# Substitutions in an antibody Fv directed at ribosomal protein mL43

The target is large ribosomal subunit protein mL43 from leotiomyceta.

Target sequence: MPLEALRSVARAQNGVGAFILQCKRLDFHYCDWAGSSKGMNTFLTSTLPAFARKNPGIEISVSPRPGRHPIIRGSYINGKQRAICVRNMQPSEILEKTELLKGASV

Starting Fv, numbered sequentially along each chain: VH: EVQLVQSGAEVKKPGSSVKVSCKASGGTFSDSIISWVRQAPGQGLEWMGVINLLLDRTNYAQKFQGRVTITADESTSTAYMELSSLRSEDTAVYYCARWLGPDEDENRLYWGQGTLVTVSS VL: NFMLTQPHSVSESPGKTVTISCTRSSGSIDDSYVQWYQQRPGSAPTTVIYEDDKRPSGVPDRFSGSIDSSSNSASLTISGLKTEDEADYYCQSDGDEDQPFVFGGGTKLTVL

Predicted starting complex, target first:
């Protein structure tokens, strides 16, 4: 297979690492009573289930973090982590941050 | 126009129970977080319990565990707090306080007007 | 869980500035938002600061909130004091499942 054909295929795919998802795990932390977590609580019930079904290769954990602002933590195959605070965000914004963490390269 | 309107003052005998209502208007009731707070005469604010309507979860202060029950009726947009086995030291003004859902411009706590409960023989 | 400690009382003259402190005993003041409530005699509390430093609609801009992470404390500052500012002031933060709402003990503000 000619080298020019391989280069063309790689360019058409946009971002060669797309076949190997770096994110292996997303952790969602919330608080039942904190006002800053109201959007996360809605996201967990309204939006996360559909995201999880579309991404069966990502381990998803939901656990409380009482008295703390809500966060999403991404864990990657190289062992590194990245976290985003989603305090006061609406479900659509939280989905955007979730997709950002899913697609992150570390 | 977020409003919380509470039931009227009550006089109760020791050993009885009281159920205070808190009718909410404005915003979406079903995703509210509603706390109950009391204030004895001349004292500070004392938290009693909370209900998260979206998650259908309650938490009670240890002091009131076993005596307090917090519920809600979504069809009437009304939260309730029932305190049983009343004693004279339960004489206080009882407040409901509400966090609105995520769609609100201000993510602040709104307070009811208060309900005086007097426990005397 | 933690306590929020406020001075029992503060006083100052009309037109001056007062600051009311709220110190968290354990854990970090940055773990959750701090709210401030004003309670005039005979009235229900009302929110004057939420999310550390935000004012609800209708609250004058002479009310401000701040956080000092190094002293593990929050502050309510009222400038241009008016006699109508005489009230009790409470700070509040979110706690664990034993006490989801943690209130400070309250501060009586007197405007002399």
């Amino acid at each position: 297979m000619p080298l020019e054909a391989l280069r063309s295929v790689a360019r058409a795919q946009n971002g060669v690492g797309a076949f190997i998802l770096q994110c292996k795990r997303l952790d969602f932390h919330y608080c039942d009573w904190a006002g800053s977590s109201k959007g996360m609580n809605t996201f967990l019930t309204s939006t996360l289930p559909a995201f999880a079904r579309k991404n069966p290769g990502i381990e998803i954990s939901v656990s409380p973090r009482p008295g703390r602002h809500p966060i999403i933590r991404g864990s990657y195959i190289n062992g590194k982590q990245r976290a985003i605070c989603v305090r006061n965000m609406q479900p659509s914004e939280i989905l955007e941050k979730t997709e950002l963490l899913k697609g992150a390269s570390v | 126009e977020v409003q919380l309107v509470q039931s009227g003052a009550e006089v109760k005998k020791p050993g009885s129970s009281v159920k205070v209502s808190c009718k909410a208007s404005g915003g979406t009731f079903s995703d509210s977080i509603i706390s109950w707070v009391r204030q004895a005469p001349g004292q500070g604010l004392e938290w009693m319990g909370v209900i998260n309507l979206l998650l259908d979860r309650t938490n009670y202060a240890q002091k009131f565990q076993g005596r307090v029950t917090i519920t809600a009726d979504e069809s009437t947009s009304t939260a309730y707090m029932e305190l049983s086995s009343l004693r004279s030291e339960d004489t206080a003004v009882y407040y409901c306080a509400r966090w609105l859902g995520p769609d609100e411009d201000e993510n602040r706590l709104y307070w009811g007007q208060g309900t005086l409960v007097t426990v005397s023989s | 869980n933690f306590m929020l400690t406020q001075p029992h009382s503060v006083s100052e003259s009309p037109g001056k500035t007062v600051t009311i402190s709220c110190t968290r005993s354990s854990g970090s003041i940055d773990d959750s938002y701090v709210q401030w409530y004003q309670q005039r005699p005979g009235s229900a509390p009302t929110t004057v600061i939420y999310e550390d430093d935000k004012r609800p609609s209708g609250v004058p801009d002479r009310f401000s909130g701040s956080i000092d992470s190094s002293s593990n404390s929050a502050s309510l500052t009222i400038s241009g004091l008016k006699t109508e500012d005489e009230a009790d002031y409470y700070c509040q933060s979110d706690g664990d499942e034993d006490q989801p709402f943690v209130f400070g003990g309250g501060t009586k503000l007197t405007v002399l």

All structures and effects on binding described here come from computation rather than experiment.

1. VL p.Tyr33Ile leaves predicted binding about the same as that of the starting design, which serves as the reference. In CDR-L1, the tyrosine lies against target Ser36, His69 and Arg87 and hydrogen-bonds to Arg87 and Asn88. Isoleucine exchanges all this for contact with target Gly35, while VL Asp30 gains a backbone hydrogen bond to target His69. The aromatic ring appears dispensable.

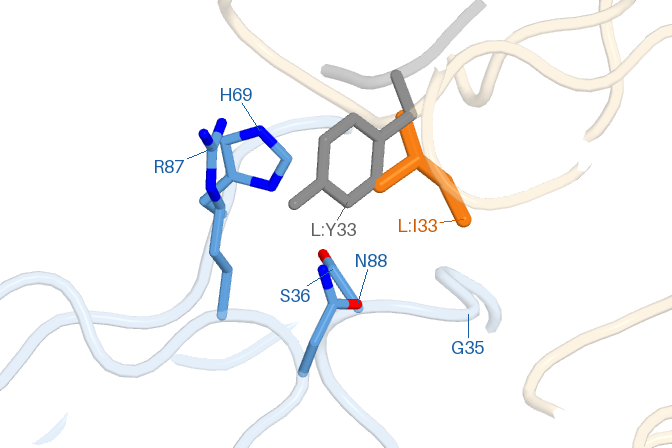
VL p.Tyr33Ile near target Gly35, His69, Arg87 and Asn88, with the old side chain in gray, the new in orange and target residues in blue. The close-ups each come from a single predicted structure, whose polar contacts are dashed; some don't hold up in repeat predictions, and the text doesn't count them.

2. VH p.Asn52His ranks far lower than the reference. The CDR-H2 asparagine hydrogen-bonds to the backbone of target Asp32, whereas the variant cannot be placed reliably on the target. A bulkier imidazole may be unable to reproduce the geometry of the small amide.

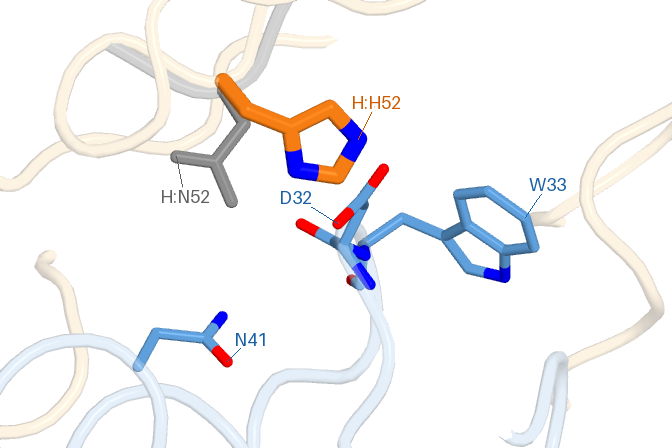
VH p.Asn52His, overlaid on the reference pose, with target Asp32, Trp33 and Asn41.

3. VL p.Pro100Tyr is predicted to impair binding. The CDR-L3 proline rests against target Trp33. Tyrosine keeps that contact, adds a backbone hydrogen bond and reaches target Pro66, but VL Gly95 loses its hydrogen bond to target Trp33 and VL Glu97 its packing there. The larger ring plausibly disturbs the fit of the surrounding loop.

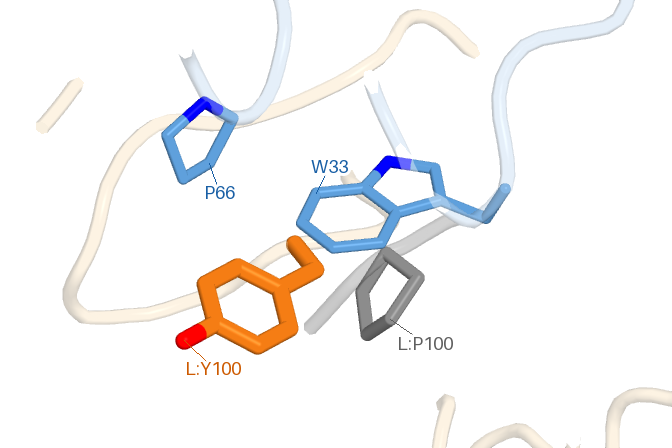
VL p.Pro100Tyr with target Trp33 and Pro66.

4. VH p.Pro102Lys + p.Asn107Gln ranks level with the reference. In CDR-H3, Pro102 contacts target Gly39 and makes a backbone hydrogen bond to Gln90, while VH Asn107 bonds to target Gly35, Lys38 and Asn88. Both longer replacements only graze the target. VL Tyr33 gains packing against target Asn88, but the contacts do not readily explain why the losses are tolerated.

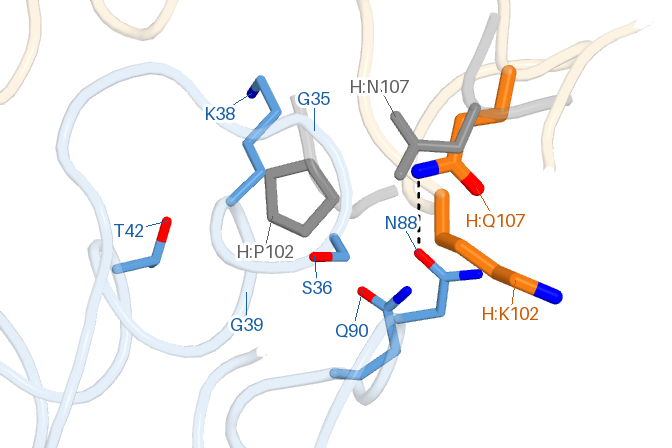
VH p.Pro102Lys + p.Asn107Gln with target Gly35, Lys38, Gly39, Asn88 and Gln90.

5. With VL p.Ser32Tyr, predicted binding is much weaker. The CDR-L1 serine makes only marginal contact with target Gly67 and His69, and the variant has no dependable binding geometry. Since little contact is at stake, the added bulk is a likelier cause than the loss of serine.

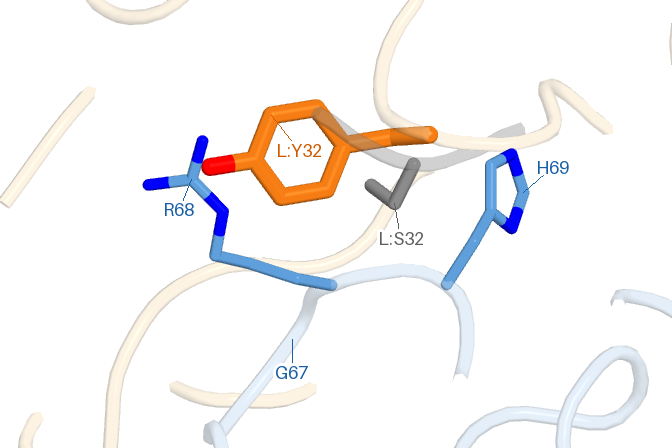
VL p.Ser32Tyr beside target Gly67, Arg68 and His69.

6. VL p.Asp96Phe makes no appreciable difference to predicted binding. The CDR-L3 aspartate sits at the fringe of target Trp33 and Pro66, and phenylalanine settles against Pro66. Although aromatic rings often pair well with proline, this peripheral contact brings no net benefit and the substitution is not retained.

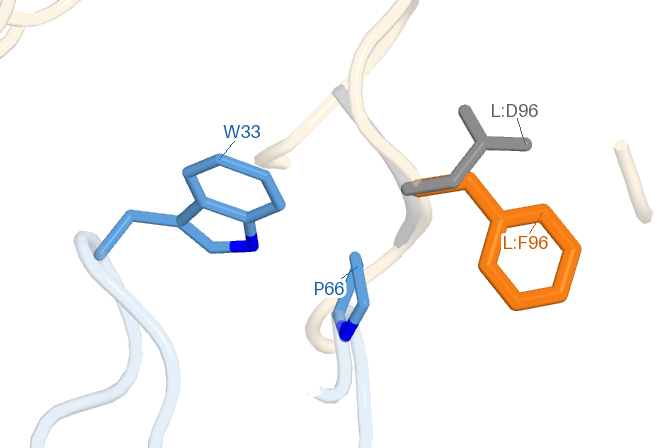
VL p.Asp96Phe with target Trp33 and Pro66.

7. VH p.Ile33Glu + p.Leu55Gln is expected to hurt binding severely. In the reference, Ile33 of CDR-H1 contacts target Trp33 and Lys38, and Leu55 of CDR-H2 covers target Tyr30, Asp32 and Asn41. The variant yields no trustworthy complex. Polar groups probably suit these packing sites poorly, although the two effects cannot be separated.

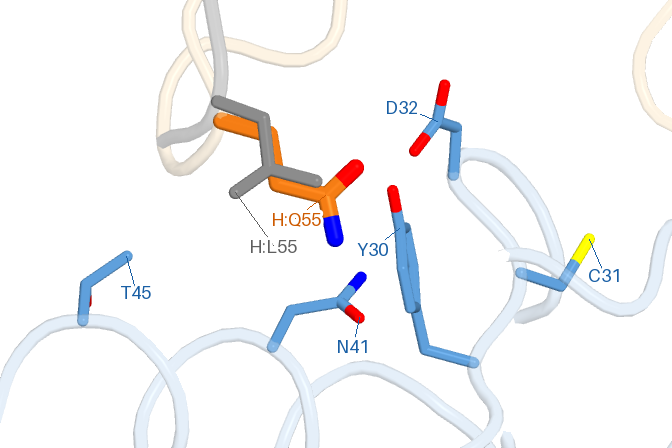
VH p.Leu55Gln, overlaid on the reference pose, with target Tyr30, Asp32 and Asn41.

8. VH p.Gly101Trp ranks about the same as the reference. Glycine in this CDR-H3 position scarcely reaches target Lys38, whereas the indole spreads across target Lys38, Gly39 and Asn88. Meanwhile, backbone hydrogen bonds from VH Leu100 to target Lys38 and from VH Pro102 to target Gln90 disappear, so the gains and losses may cancel.

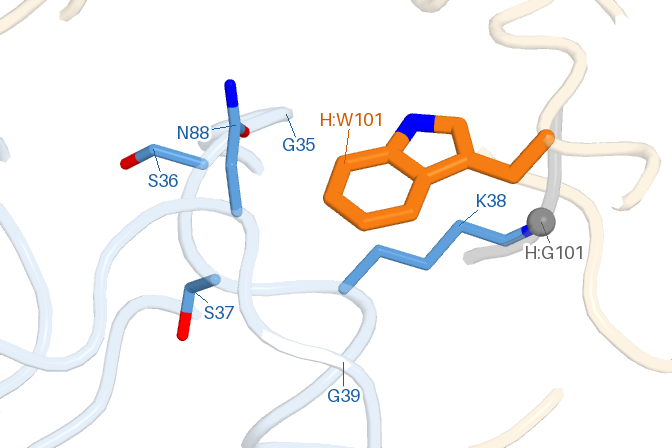
VH p.Gly101Trp with target Lys38, Gly39 and Asn88.

9. VL p.Tyr33Gln is predicted to improve binding, and the variant becomes the reference. Glutamine preserves the packing against target Ser36 and His69 and the hydrogen bond to Asn88, while releasing Arg87. VL Glu51 shifts from hydrogen bonding to packing at target Asn88, as it also does with isoleucine in round 1. The comparison suggests that this site favors a side chain slimmer than tyrosine that can still bond to target Asn88.

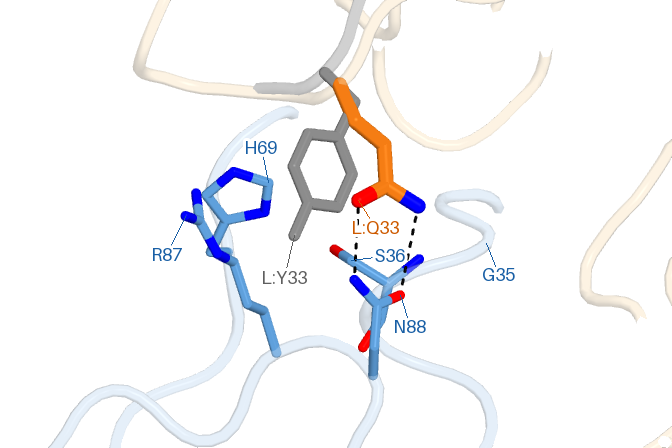
VL p.Tyr33Gln with target Ser36, His69, Arg87 and Asn88.

10. Predicted binding is essentially unchanged by VH p.Pro102Asn. In the new reference, proline lies along target Lys38, Gly39, Thr42 and Pro91, with a backbone hydrogen bond to Gln90. Asparagine gives up target Thr42 and Pro91 but hydrogen-bonds to the Gly39 backbone and to Gln90, apparently an even exchange of packing for polar contact.

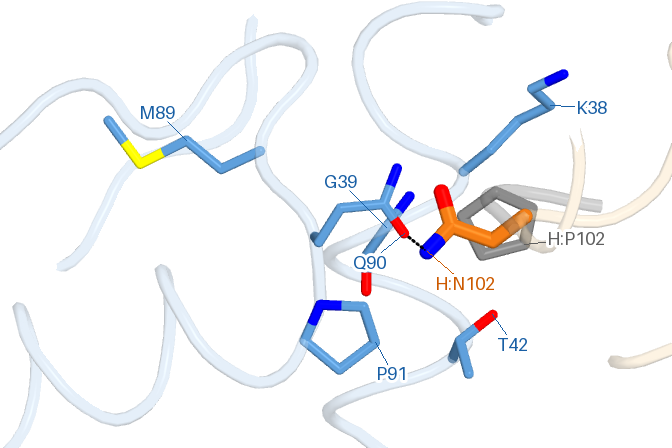
VH p.Pro102Asn with target Lys38, Gly39, Thr42, Gln90 and Pro91.

11. VL p.Ser32Tyr, now made alongside VL Gln33, ranks lower than the reference. Unlike serine, the ring presses against target Gly67 and Arg68, but neighboring VL Asp31 loses its own packing against that arginine. Tyrosine may therefore compete with an existing contact. It is unfavorable in both backgrounds, consistent with a need for a small residue.

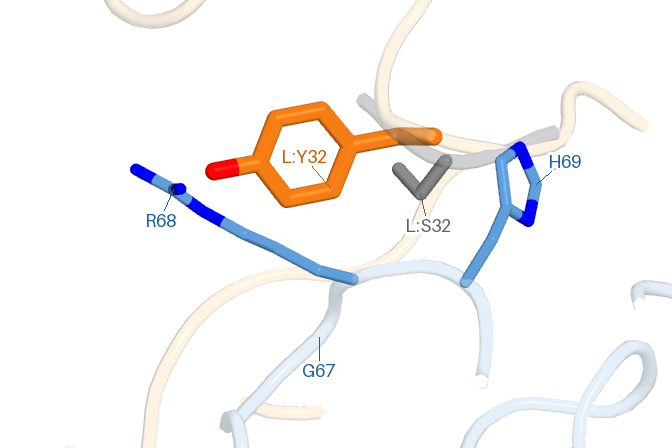
VL p.Ser32Tyr with target Gly67, Arg68 and His69.

12. With VL p.Glu97Arg + p.Phe101Tyr, predicted binding is stronger, and both CDR-L3 substitutions are carried forward. Arginine lies against target Trp33, as glutamate does. Phenylalanine only brushes that tryptophan, whereas tyrosine packs against it and hydrogen-bonds to its backbone. The added hydroxyl offers a plausible explanation, but the charge reversal could also contribute, and neither substitution is tested alone.

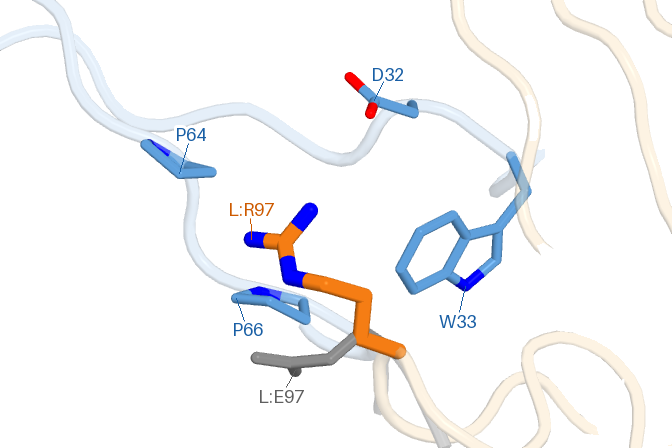
VL p.Glu97Arg with target Asp32, Trp33, Pro64 and Pro66.

13. VL p.Asp96Gly ranks far lower than the reference. Aspartate hardly engages target Trp33 and Pro66, yet with glycine the placement of the Fv becomes uncertain. Direct contacts do not explain this. Because phenylalanine is tolerated here in round 6, the cause may be extra flexibility in CDR-L3 more than lost charge, although the background now differs.

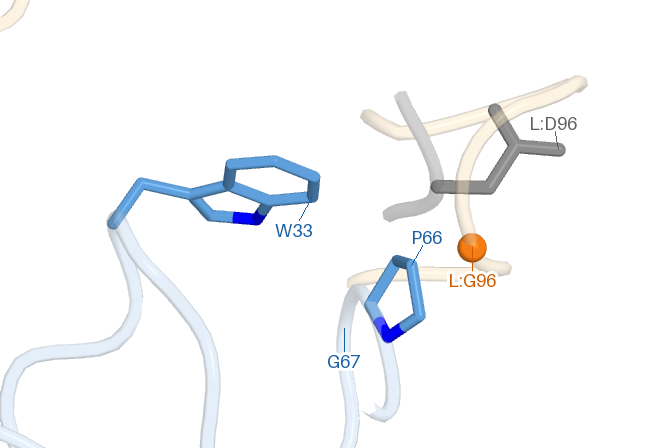
VL p.Asp96Gly near target Trp33, Pro66 and Gly67.

14. VH p.Asp103Tyr is expected to help binding and enters the reference. The CDR-H3 aspartate merely skims target Gln90, while tyrosine rests on both Gln90 and Pro91. VH Gly101 also gains a backbone hydrogen bond to target Lys38. A broad ring probably complements this uncharged patch better than a short carboxylate does.

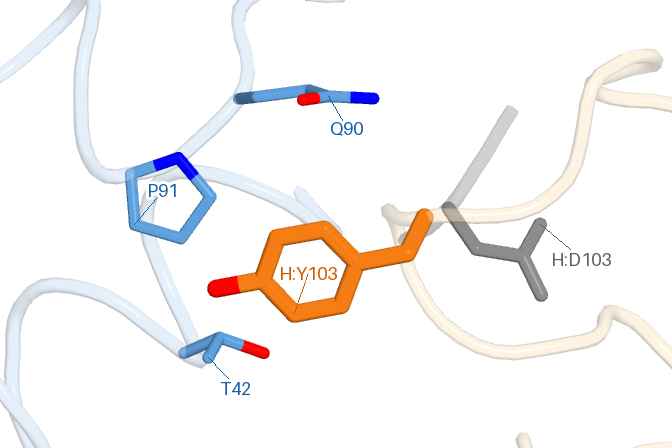
VH p.Asp103Tyr with target Thr42, Gln90 and Pro91.

15. VH p.Asn107Tyr gives weaker predicted binding. Asparagine hydrogen-bonds to target Lys38, Asn88 and the Gly35 backbone; tyrosine instead leans on Lys38 and bonds to Gln90. VH Leu100 and Gly101 lose their backbone bonds to target Lys38, and VH Trp99 loses contact with target Gly35. Since glutamine is tolerated within the pair of round 4, this wider disturbance may matter more than the loss of the asparagine's own bonds.

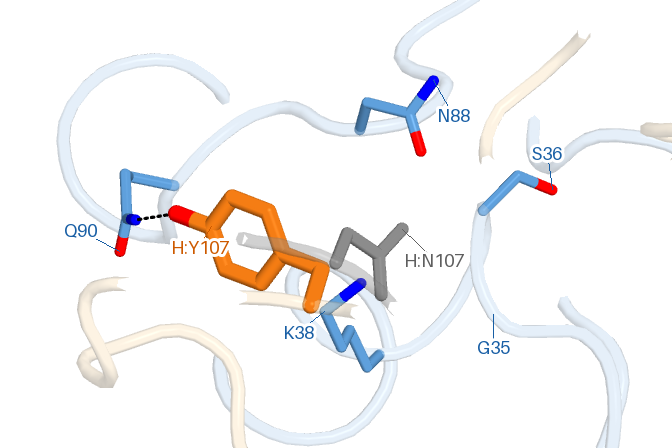
VH p.Asn107Tyr with target Gly35, Lys38, Asn88 and Gln90.

16. VL p.Pro100Phe is predicted to impair binding. Both residues pack against target Trp33 and form a backbone hydrogen bond to it, so the contacts leave the result unexplained. Together with round 3, it suggests that the compactness or rigidity of proline serves CDR-L3 better than an aromatic ring.

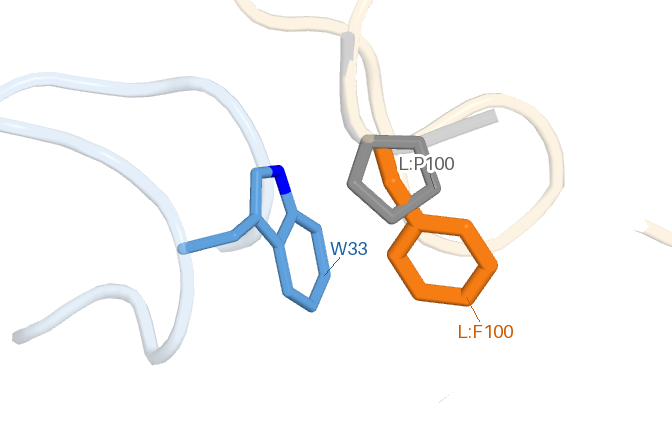
VL p.Pro100Phe beside target Trp33.

17. VH p.Ile33Leu + VL p.Pro100Ile ranks far lower than the reference. Both original residues contact target Trp33, and no reliable arrangement emerges for the variant. The replacements remain hydrophobic, which suggests that shape or backbone constraint also matters around this tryptophan, but the loss cannot be assigned to either substitution.

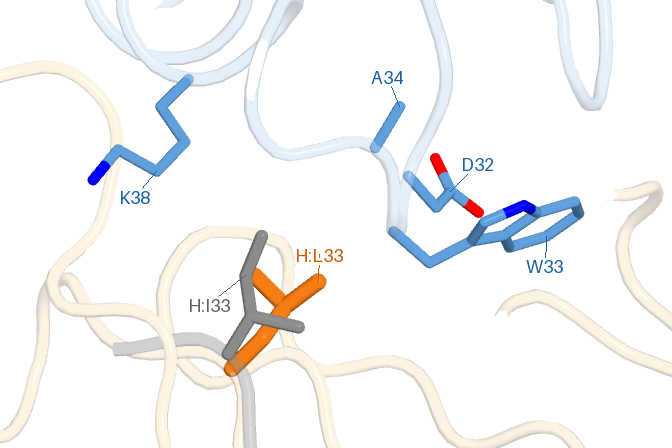
VH p.Ile33Leu, overlaid on the reference pose, with target Trp33 and Lys38.

18. For VH p.Leu54Tyr + p.Gly101Asp, predicted binding is much weaker. Leu54 of CDR-H2 contacts target Asn41 and Thr42, whereas tyrosine keeps only Thr42. Aspartate forfeits the glycine's backbone hydrogen bond to target Lys38 and forms no salt bridge despite its complementary charge. VH Leu55 also loses target Asn41, and VH Tyr103 loses target Gln90. Both loops seem to fit less closely, with each substitution's share unknown.

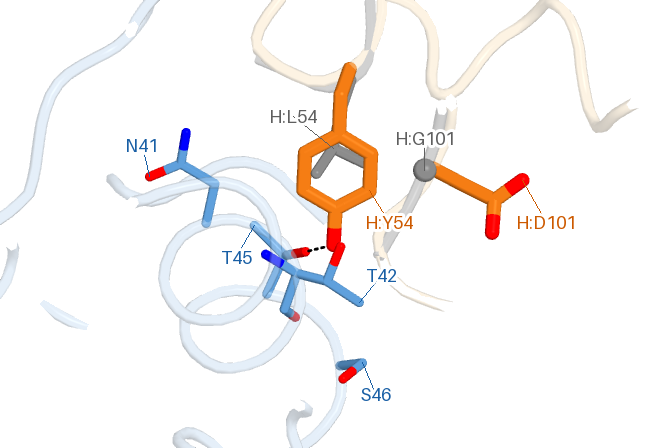
VH p.Leu54Tyr + p.Gly101Asp with target Asn41, Thr42, Thr45 and Ser46.

The best design is the reference established in round 14, which combines VH p.Asp103Tyr with VL p.Tyr33Gln + p.Glu97Arg + p.Phe101Tyr. It ranks far higher than the starting Fv, and its interface is predicted with confidence.

Final Fv: VH: EVQLVQSGAEVKKPGSSVKVSCKASGGTFSDSIISWVRQAPGQGLEWMGVINLLLDRTNYAQKFQGRVTITADESTSTAYMELSSLRSEDTAVYYCARWLGPYEDENRLYWGQGTLVTVSS VL: NFMLTQPHSVSESPGKTVTISCTRSSGSIDDSQVQWYQQRPGSAPTTVIYEDDKRPSGVPDRFSGSIDSSSNSASLTISGLKTEDEADYYCQSDGDRDQPYVFGGGTKLTVL

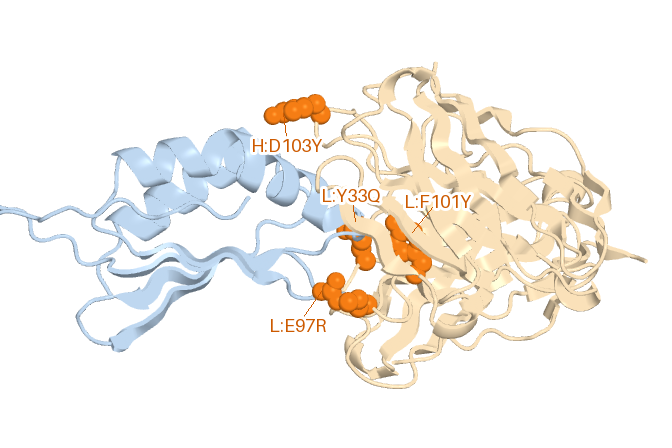
The final complex, with the target in pale blue, the Fv in pale orange and side chains that differ from the start as orange spheres.

The predictions favor a binder that closely surrounds target Trp33. VH Ile33, Val50 and Asn59 contact it from one chain and VL Arg97, Pro100 and Tyr101 from the other, with hydrogen bonds from the CDR-L3 backbone and from VL Tyr101. Nearby, CDR-H2 supplies a small amide, VH Asn52, for the backbone of target Asp32, and a positive charge, VH Arg57, for its carboxylate. Aliphatic VH Leu54 and Leu55 cover target Tyr30, Asn41 and Thr42.

Around target Gly35, Lys38 and Asn88, the favored contacts are largely polar, coming from the CDR-H3 backbone and the amides of VH Asn107 and VL Gln33. Acidic VL Asp31 pairs with target Arg68, and an aromatic residue at VH position 103 suits target Gln90 and Pro91.

The predictions disfavor aromatic replacements at VL positions 32 and 100 and VH positions 52 and 107, as well as glycine at VL position 96. Changes to VH Ile33, Leu54 and Leu55 also warrant caution, although that evidence comes only from paired substitutions. Added bulk is favored where it reaches open target surface while leaving neighboring contacts intact.